How can a small protein grip a surface made mostly of carboxylates, amides and exposed backbone, all of which are comfortable in water? This site on a DUF1642 domain-containing protein from Acinetobacter poses that problem to a 92-residue helical minibinder. All structures and binding effects described here are computed, not measured.

Target: MKKFKMIWMERVVDHEGDTLHHEEKSQIIEAENEDAACDQWEKENEHNEYQNGLNDVVEVIETPLFDKKIFLDMPDGLTYAVPVEVIARNRAEHYKNEFNDDLGESLREDTIPLFLDNDYEIKDWARNNMNWSDVKDKAITLKKKIDSDEYQEVWVNGEMKIT

Starting binder: SNLPLLTQEEIRREARKIRERMFEVLSSEEGKREYERLERILLNLEVSEREKAKEFRKFFKKQKKRVKEKNKERFYDVALEIYRVLFRGEAV

Each step mutates the incumbent, the best binder so far, and only improvements are carried forward.

## Step 1

With R50H, E73Q and Y83S, would the complex be more or less stable?

Result: Far less stable, by prediction. Originally, binder Arg50 pairs with target Asp35 and Asp39, binder Glu73 hydrogen-bonds to target His22, and binder Tyr83 to target Glu42 and Gln51. The variant cannot be placed reliably, and no single mutation can be blamed.

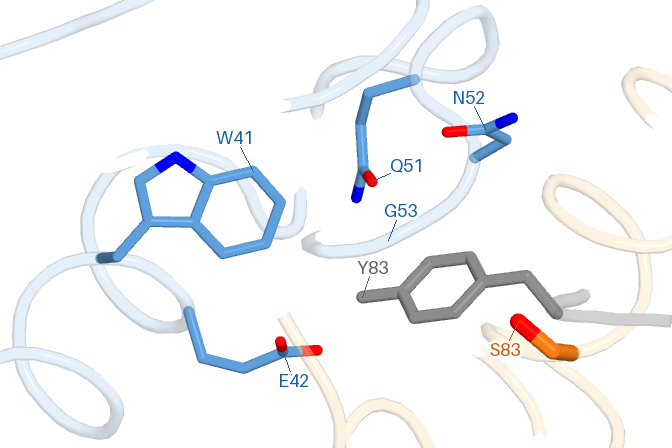
Y83S overlaid on the earlier pose near target Glu42, Gln51 and Asn52, with the old side chain gray, the new orange and target residues blue. Dashes in these pictures mark polar contacts in a single prediction; some don't hold up in repeat predictions, and the text doesn't count them.

## Step 2

Would S1R, E73N and Y83S make a stronger or weaker binder?

Result: Weaker, as modelled. Binder Arg1 finds no steady partner, binder Asn73 lacks the hydrogen bonds to target His22, and binder Ser83 touches only target Asn52. Shortening two interface side chains plausibly costs reach, though their effects are not separated.

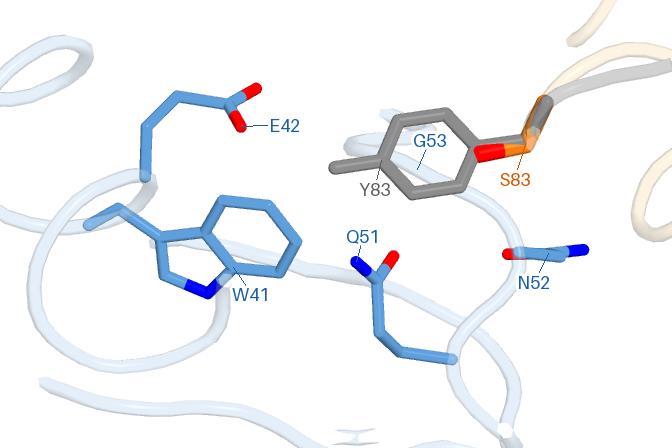
Y83S beside target Glu42, Gln51 and Asn52.

## Step 3

For R57G, which way does binding move?

Result: Sharply downward in the prediction. Binder Arg57, on helix 3, pairs with target Glu34 and lies along target Leu54 through Val57. Glycine removes that side chain and may also loosen the helix; no dependable binding arrangement emerges.

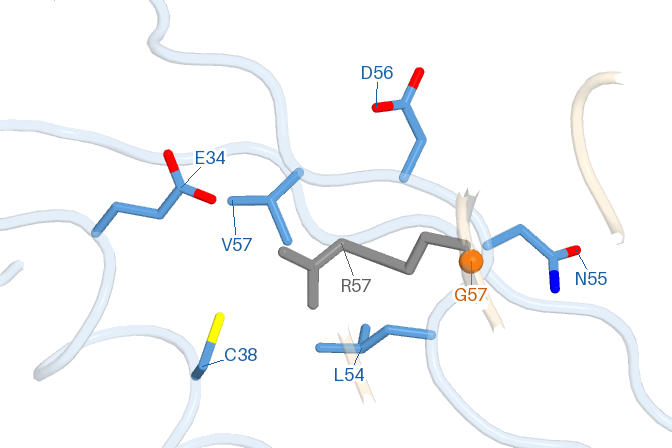
R57G beside target Glu34 and Leu54 through Val57.

## Step 4

If Y83R went into helix 4, would the complex be more or less stable?

Result: About equally stable, as computed. Binder Arg83 loses target Gln51 but still rests against target Asn52 and Gly53. It gains a salt bridge to target Glu42 as binder Arg88 loses its own, perhaps an even trade.

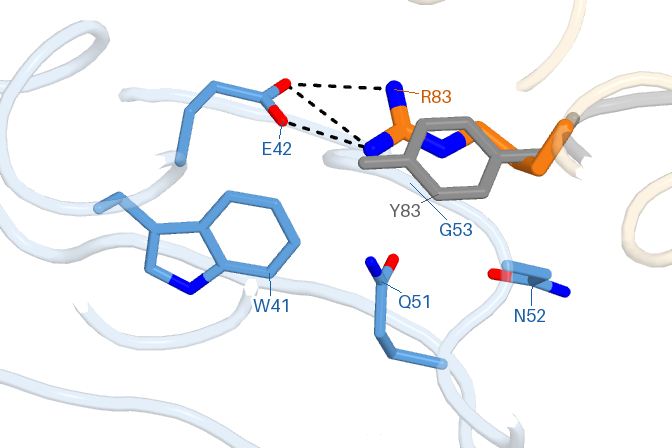
Y83R beside target Glu42, Asn52 and Gly53.

## Step 5

Would S1R alone give a stronger or weaker binder?

Result: Neither; predicted binding is comparable. The binder's first residue grazes target Glu49 before and target His47 after, so the added charge forms no salt bridge.

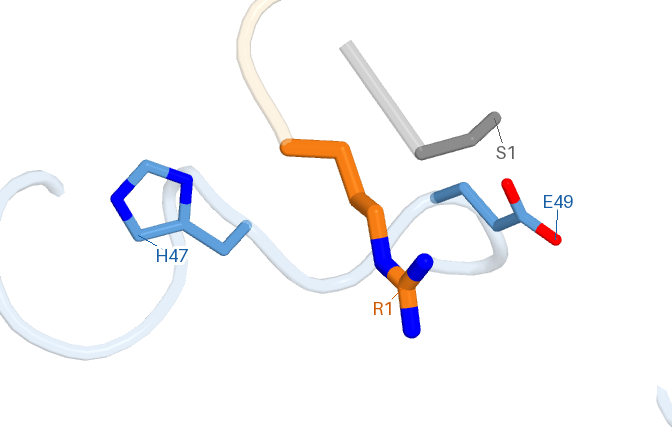
S1R near target His47 and Glu49.

## Step 6

For Y83K, what is the direction of any change in binding?

Result: No change is predicted. Like arginine, binder Lys83 takes target Glu42 over from binder Arg88 and stays against target Asn52 and Gly53. A long, positive side chain can apparently stand in for the ring.

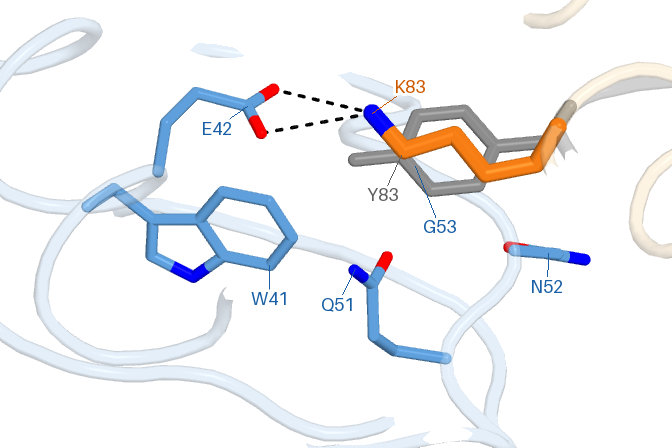
Y83K beside target Glu42, Asn52 and Gly53.

## Step 7

With R50K in helix 3, is the complex more or less stable?

Result: About equally stable in the model. Binder Lys50 still touches target Asp35 but forms a salt bridge only with target Asp39, suggesting that one charge pair suffices here.

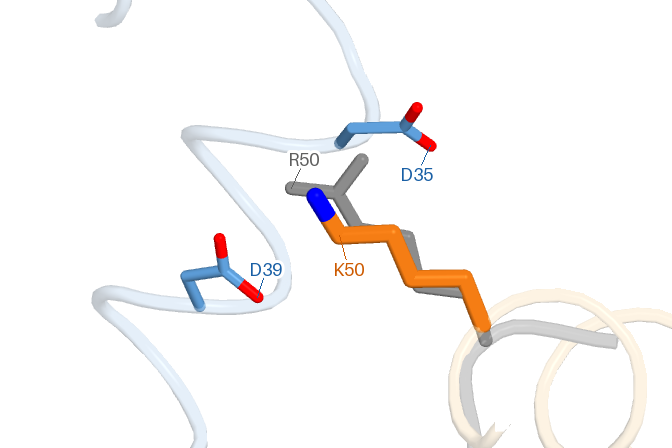
R50K beside target Asp35 and Asp39.

## Step 8

If F60L were made, would you call the binder stronger or weaker?

Result: Stronger, by prediction, and F60L enters the incumbent. On helix 3, binder Phe60 only brushes target Asn55, whereas leucine settles against it. The smaller, branched side chain may fit better, even though binder Lys64 loses target Asn55 and binder Phe56 eases off target Gly53.

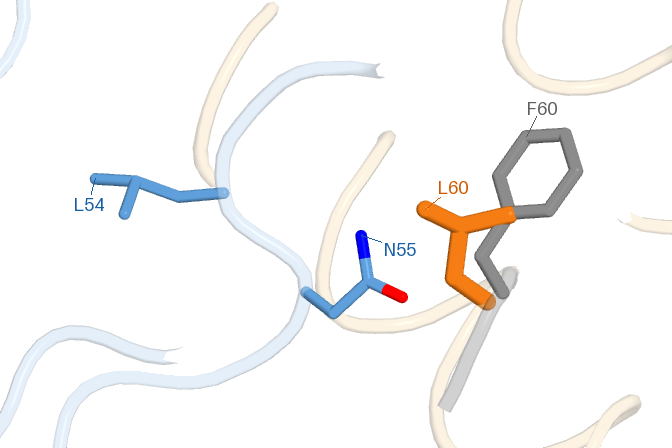
F60L beside target Leu54 and Asn55.

## Step 9

In which direction does R50W shift binding?

Result: Downward; modelled binding deteriorates. Binder Trp50 touches target Asp35 but cannot form arginine's two salt bridges, and binder Lys54 also loses its bridge to that aspartate. Since lysine is tolerated at position 50, this acidic patch appears to need charge more than bulk.

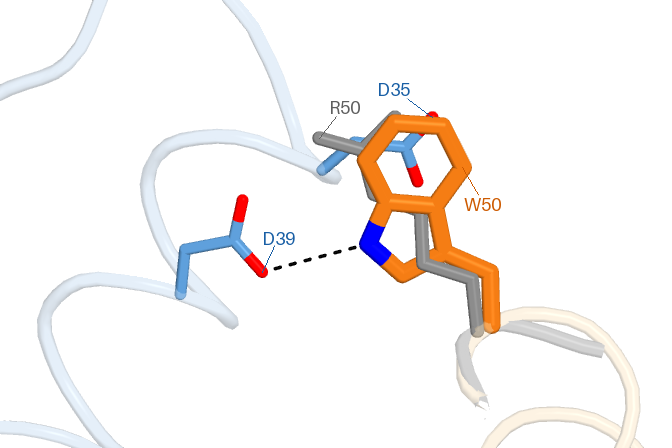
R50W beside target Asp35 and Asp39.

## Step 10

Would F56Y leave the complex more or less stable?

Result: More stable, as computed, so F56Y joins F60L in the incumbent. Binder Phe56, on helix 3, only skims target Asn52 and Gly53. Tyrosine adds a hydroxyl and hydrogen-bonds to the backbone of target Asn52, probably anchoring a loosely held ring. Binder Arg88 loses contact with target Glu46.

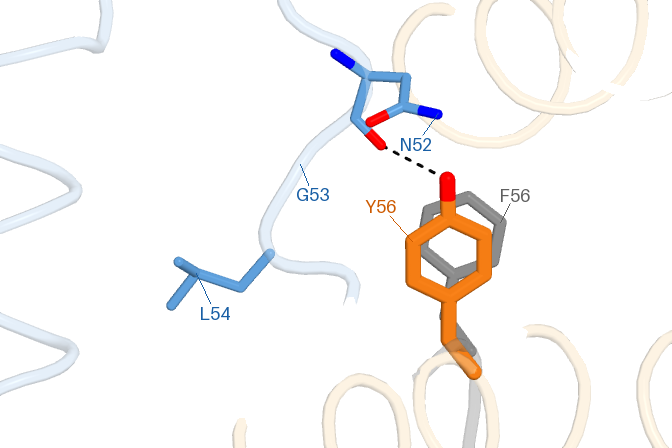
F56Y beside target Asn52, Gly53 and Leu54.

## Step 11

Do L80Y, R84H and R88K, all on helix 4, make a stronger or weaker binder?

Result: Stronger in the prediction, and all three are carried forward. Binder Tyr80 keeps leucine's contacts with target Arg11 and Asn52, adds target Tyr50 and Gln51, and hydrogen-bonds to the backbone of target Glu49. Binder position 84 shifts its hydrogen bond from the backbone of target Glu49 to that of Gln51, while binder Lys88 preserves the salt bridge to target Glu42.

Nearby, binder Leu3 gains contact with target Glu49, and binder Tyr83 loses its bond to target Glu42. Broader coverage of the target loop may explain the gain, but the credit belongs to the set.

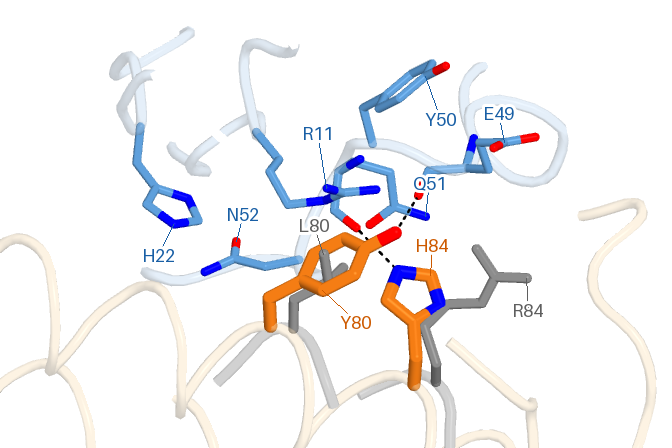
L80Y and R84H beside target Arg11 and Glu49 through Asn52.

## Step 12

For Y80E, which way does binding go?

Result: Downward, as modelled. Binder Glu80 gains a salt bridge to target Arg11 but gives up target Tyr50, Gln51 and the Glu49 backbone. An exposed charge pair seems a poor exchange for the ring's broad contact.

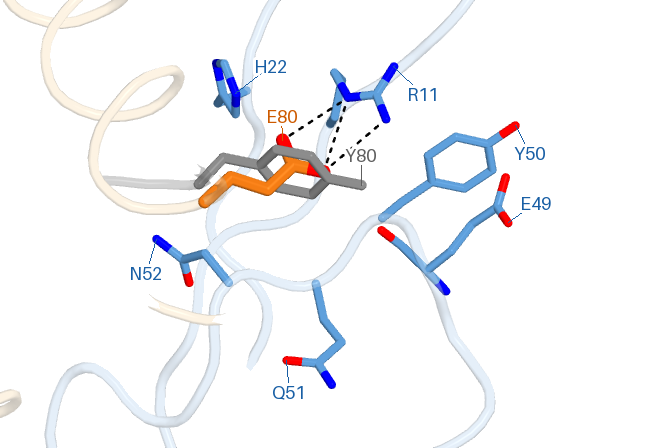
Y80E beside target Arg11 and Glu49 through Asn52.

## Step 13

If K64R went into helix 3, would stability rise or fall?

Result: The complex is predicted to be about equally stable. Binder Lys64 pairs with target Glu24, whereas arginine merely grazes target Asp56. That salt bridge apparently contributes little.

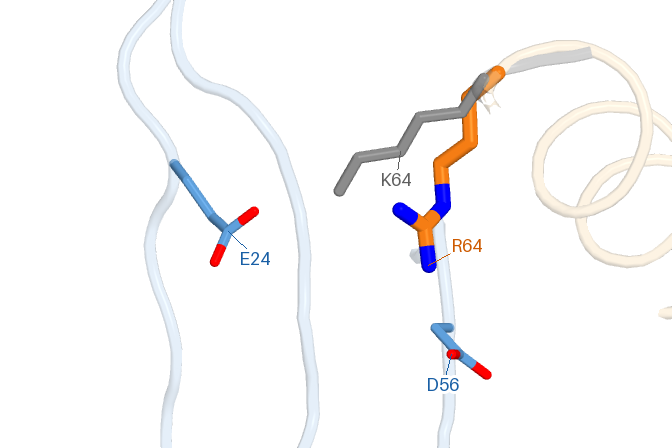
K64R near target Glu24 and Asp56.

## Step 14

Is the Y80F variant a stronger or weaker binder?

Result: Neither; computed binding is comparable. Binder Phe80 loses the hydrogen bond but still covers target Arg11 and Glu49 through Asn52. This suggests that the ring matters more than its hydroxyl.

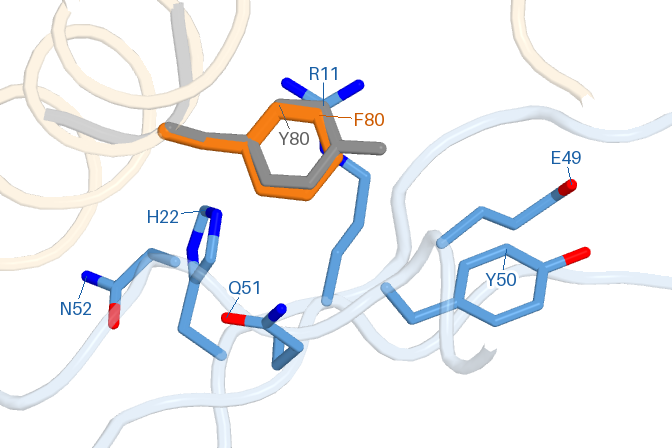
Y80F beside target Arg11 and Glu49 through Asn52.

## Step 15

Does L3R move binding up or down?

Result: No shift is predicted. In the binder's opening loop, Arg3 keeps leucine's contact with target Glu49 and adds a hydrogen bond to its backbone. The cost of ordering a flexible side chain may offset that bond.

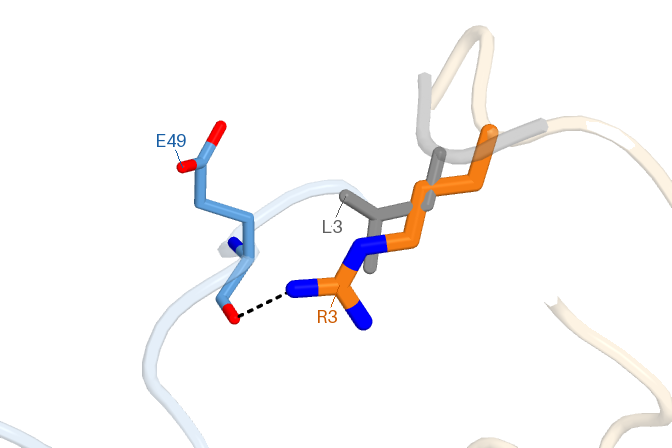
L3R beside target Glu49.

## Step 16

With L60Y, K61R and H84T, would the complex be more or less stable?

Result: Less stable, by prediction. Binder Tyr60 adds a hydrogen bond to target Asn55, and binder Arg61 retains lysine's pairing with target Asp56. However, binder Thr84 loses the target Gln51 backbone, and binder Lys88 loses target Glu42. Those losses, or the return of a ring at position 60, could be responsible.

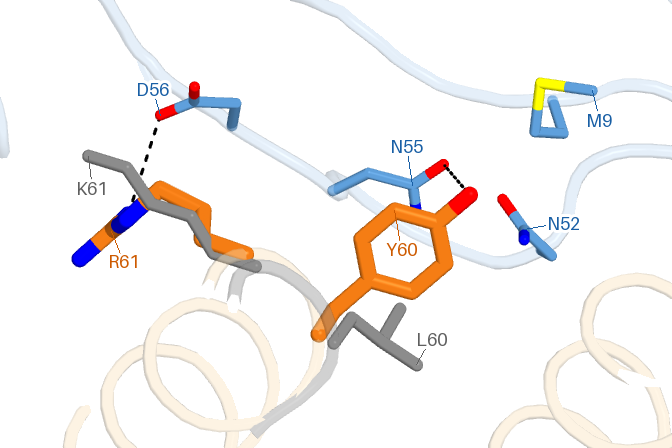
K61R and L60Y beside target Asn55 and Asp56.

## Step 17

Would S1R, K64H and Y83Q give a stronger or weaker binder?

Result: Far weaker, as computed. Binder position 1 loses a backbone hydrogen bond with target Glu46, binder His64 trades the target Glu24 salt bridge for contact with target Asn55, and binder Gln83 misses target Gly53. Among other shifts, binder Arg50 lets go of target Asp35. Earlier single mutations at all three positions are tolerated, so these contacts do not fully explain the size of the drop.

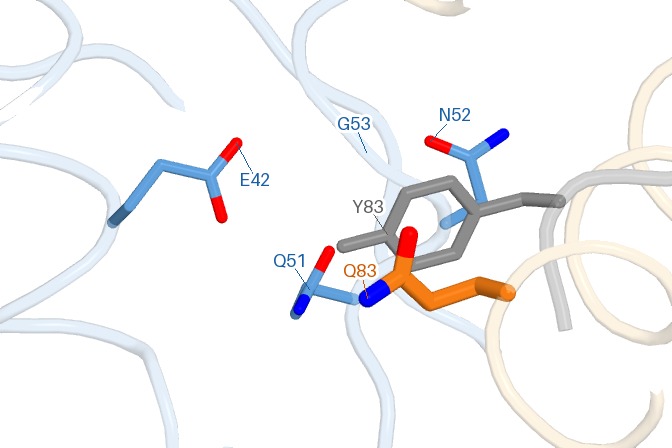
Y83Q beside target Gln51, Asn52 and Gly53.

## What this target wants

The best design is the incumbent from step 11, carrying F56Y, F60L, L80Y, R84H and R88K. It is predicted to bind far better than the start, with a confidently modelled interface.

Final binder: SNLPLLTQEEIRREARKIRERMFEVLSSEEGKREYERLERILLNLEVSEREKAKEYRKFLKKQKKRVKEKNKERFYDVAYEIYHVLFKGEAV

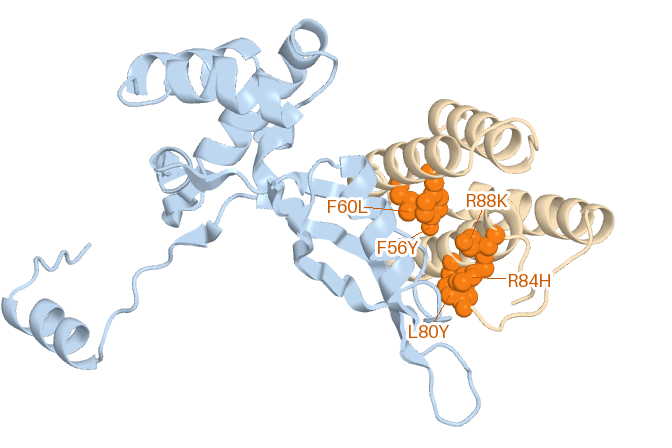
The whole final complex, with the target pale blue, the binder pale orange and side chains that differ from the start as orange spheres.

The predictions favor a binder whose helices 3 and 4 closely cover the target from Glu49 to Asn55. On the binder, that means tyrosine at 56 to reach the target backbone, leucine over phenylalanine at 60, and an aromatic ring at 80. Tyrosine, arginine and lysine all serve at 83, while histidine at 84 is supported only in combination.

Around that core, they favor positive binder side chains facing the target's acids: arginine at 57 and arginine or lysine at 50. Binder Lys61 and Lys88 also form salt bridges, though neither is tested alone.

The predictions argue against glycine at 57, tryptophan at 50 and glutamate at 80. Serine and glutamine at 83 are suspect too, but appear only alongside other mutations. An extra hydrogen bond or salt bridge does not guarantee better predicted binding, especially when it costs contact with the target loop.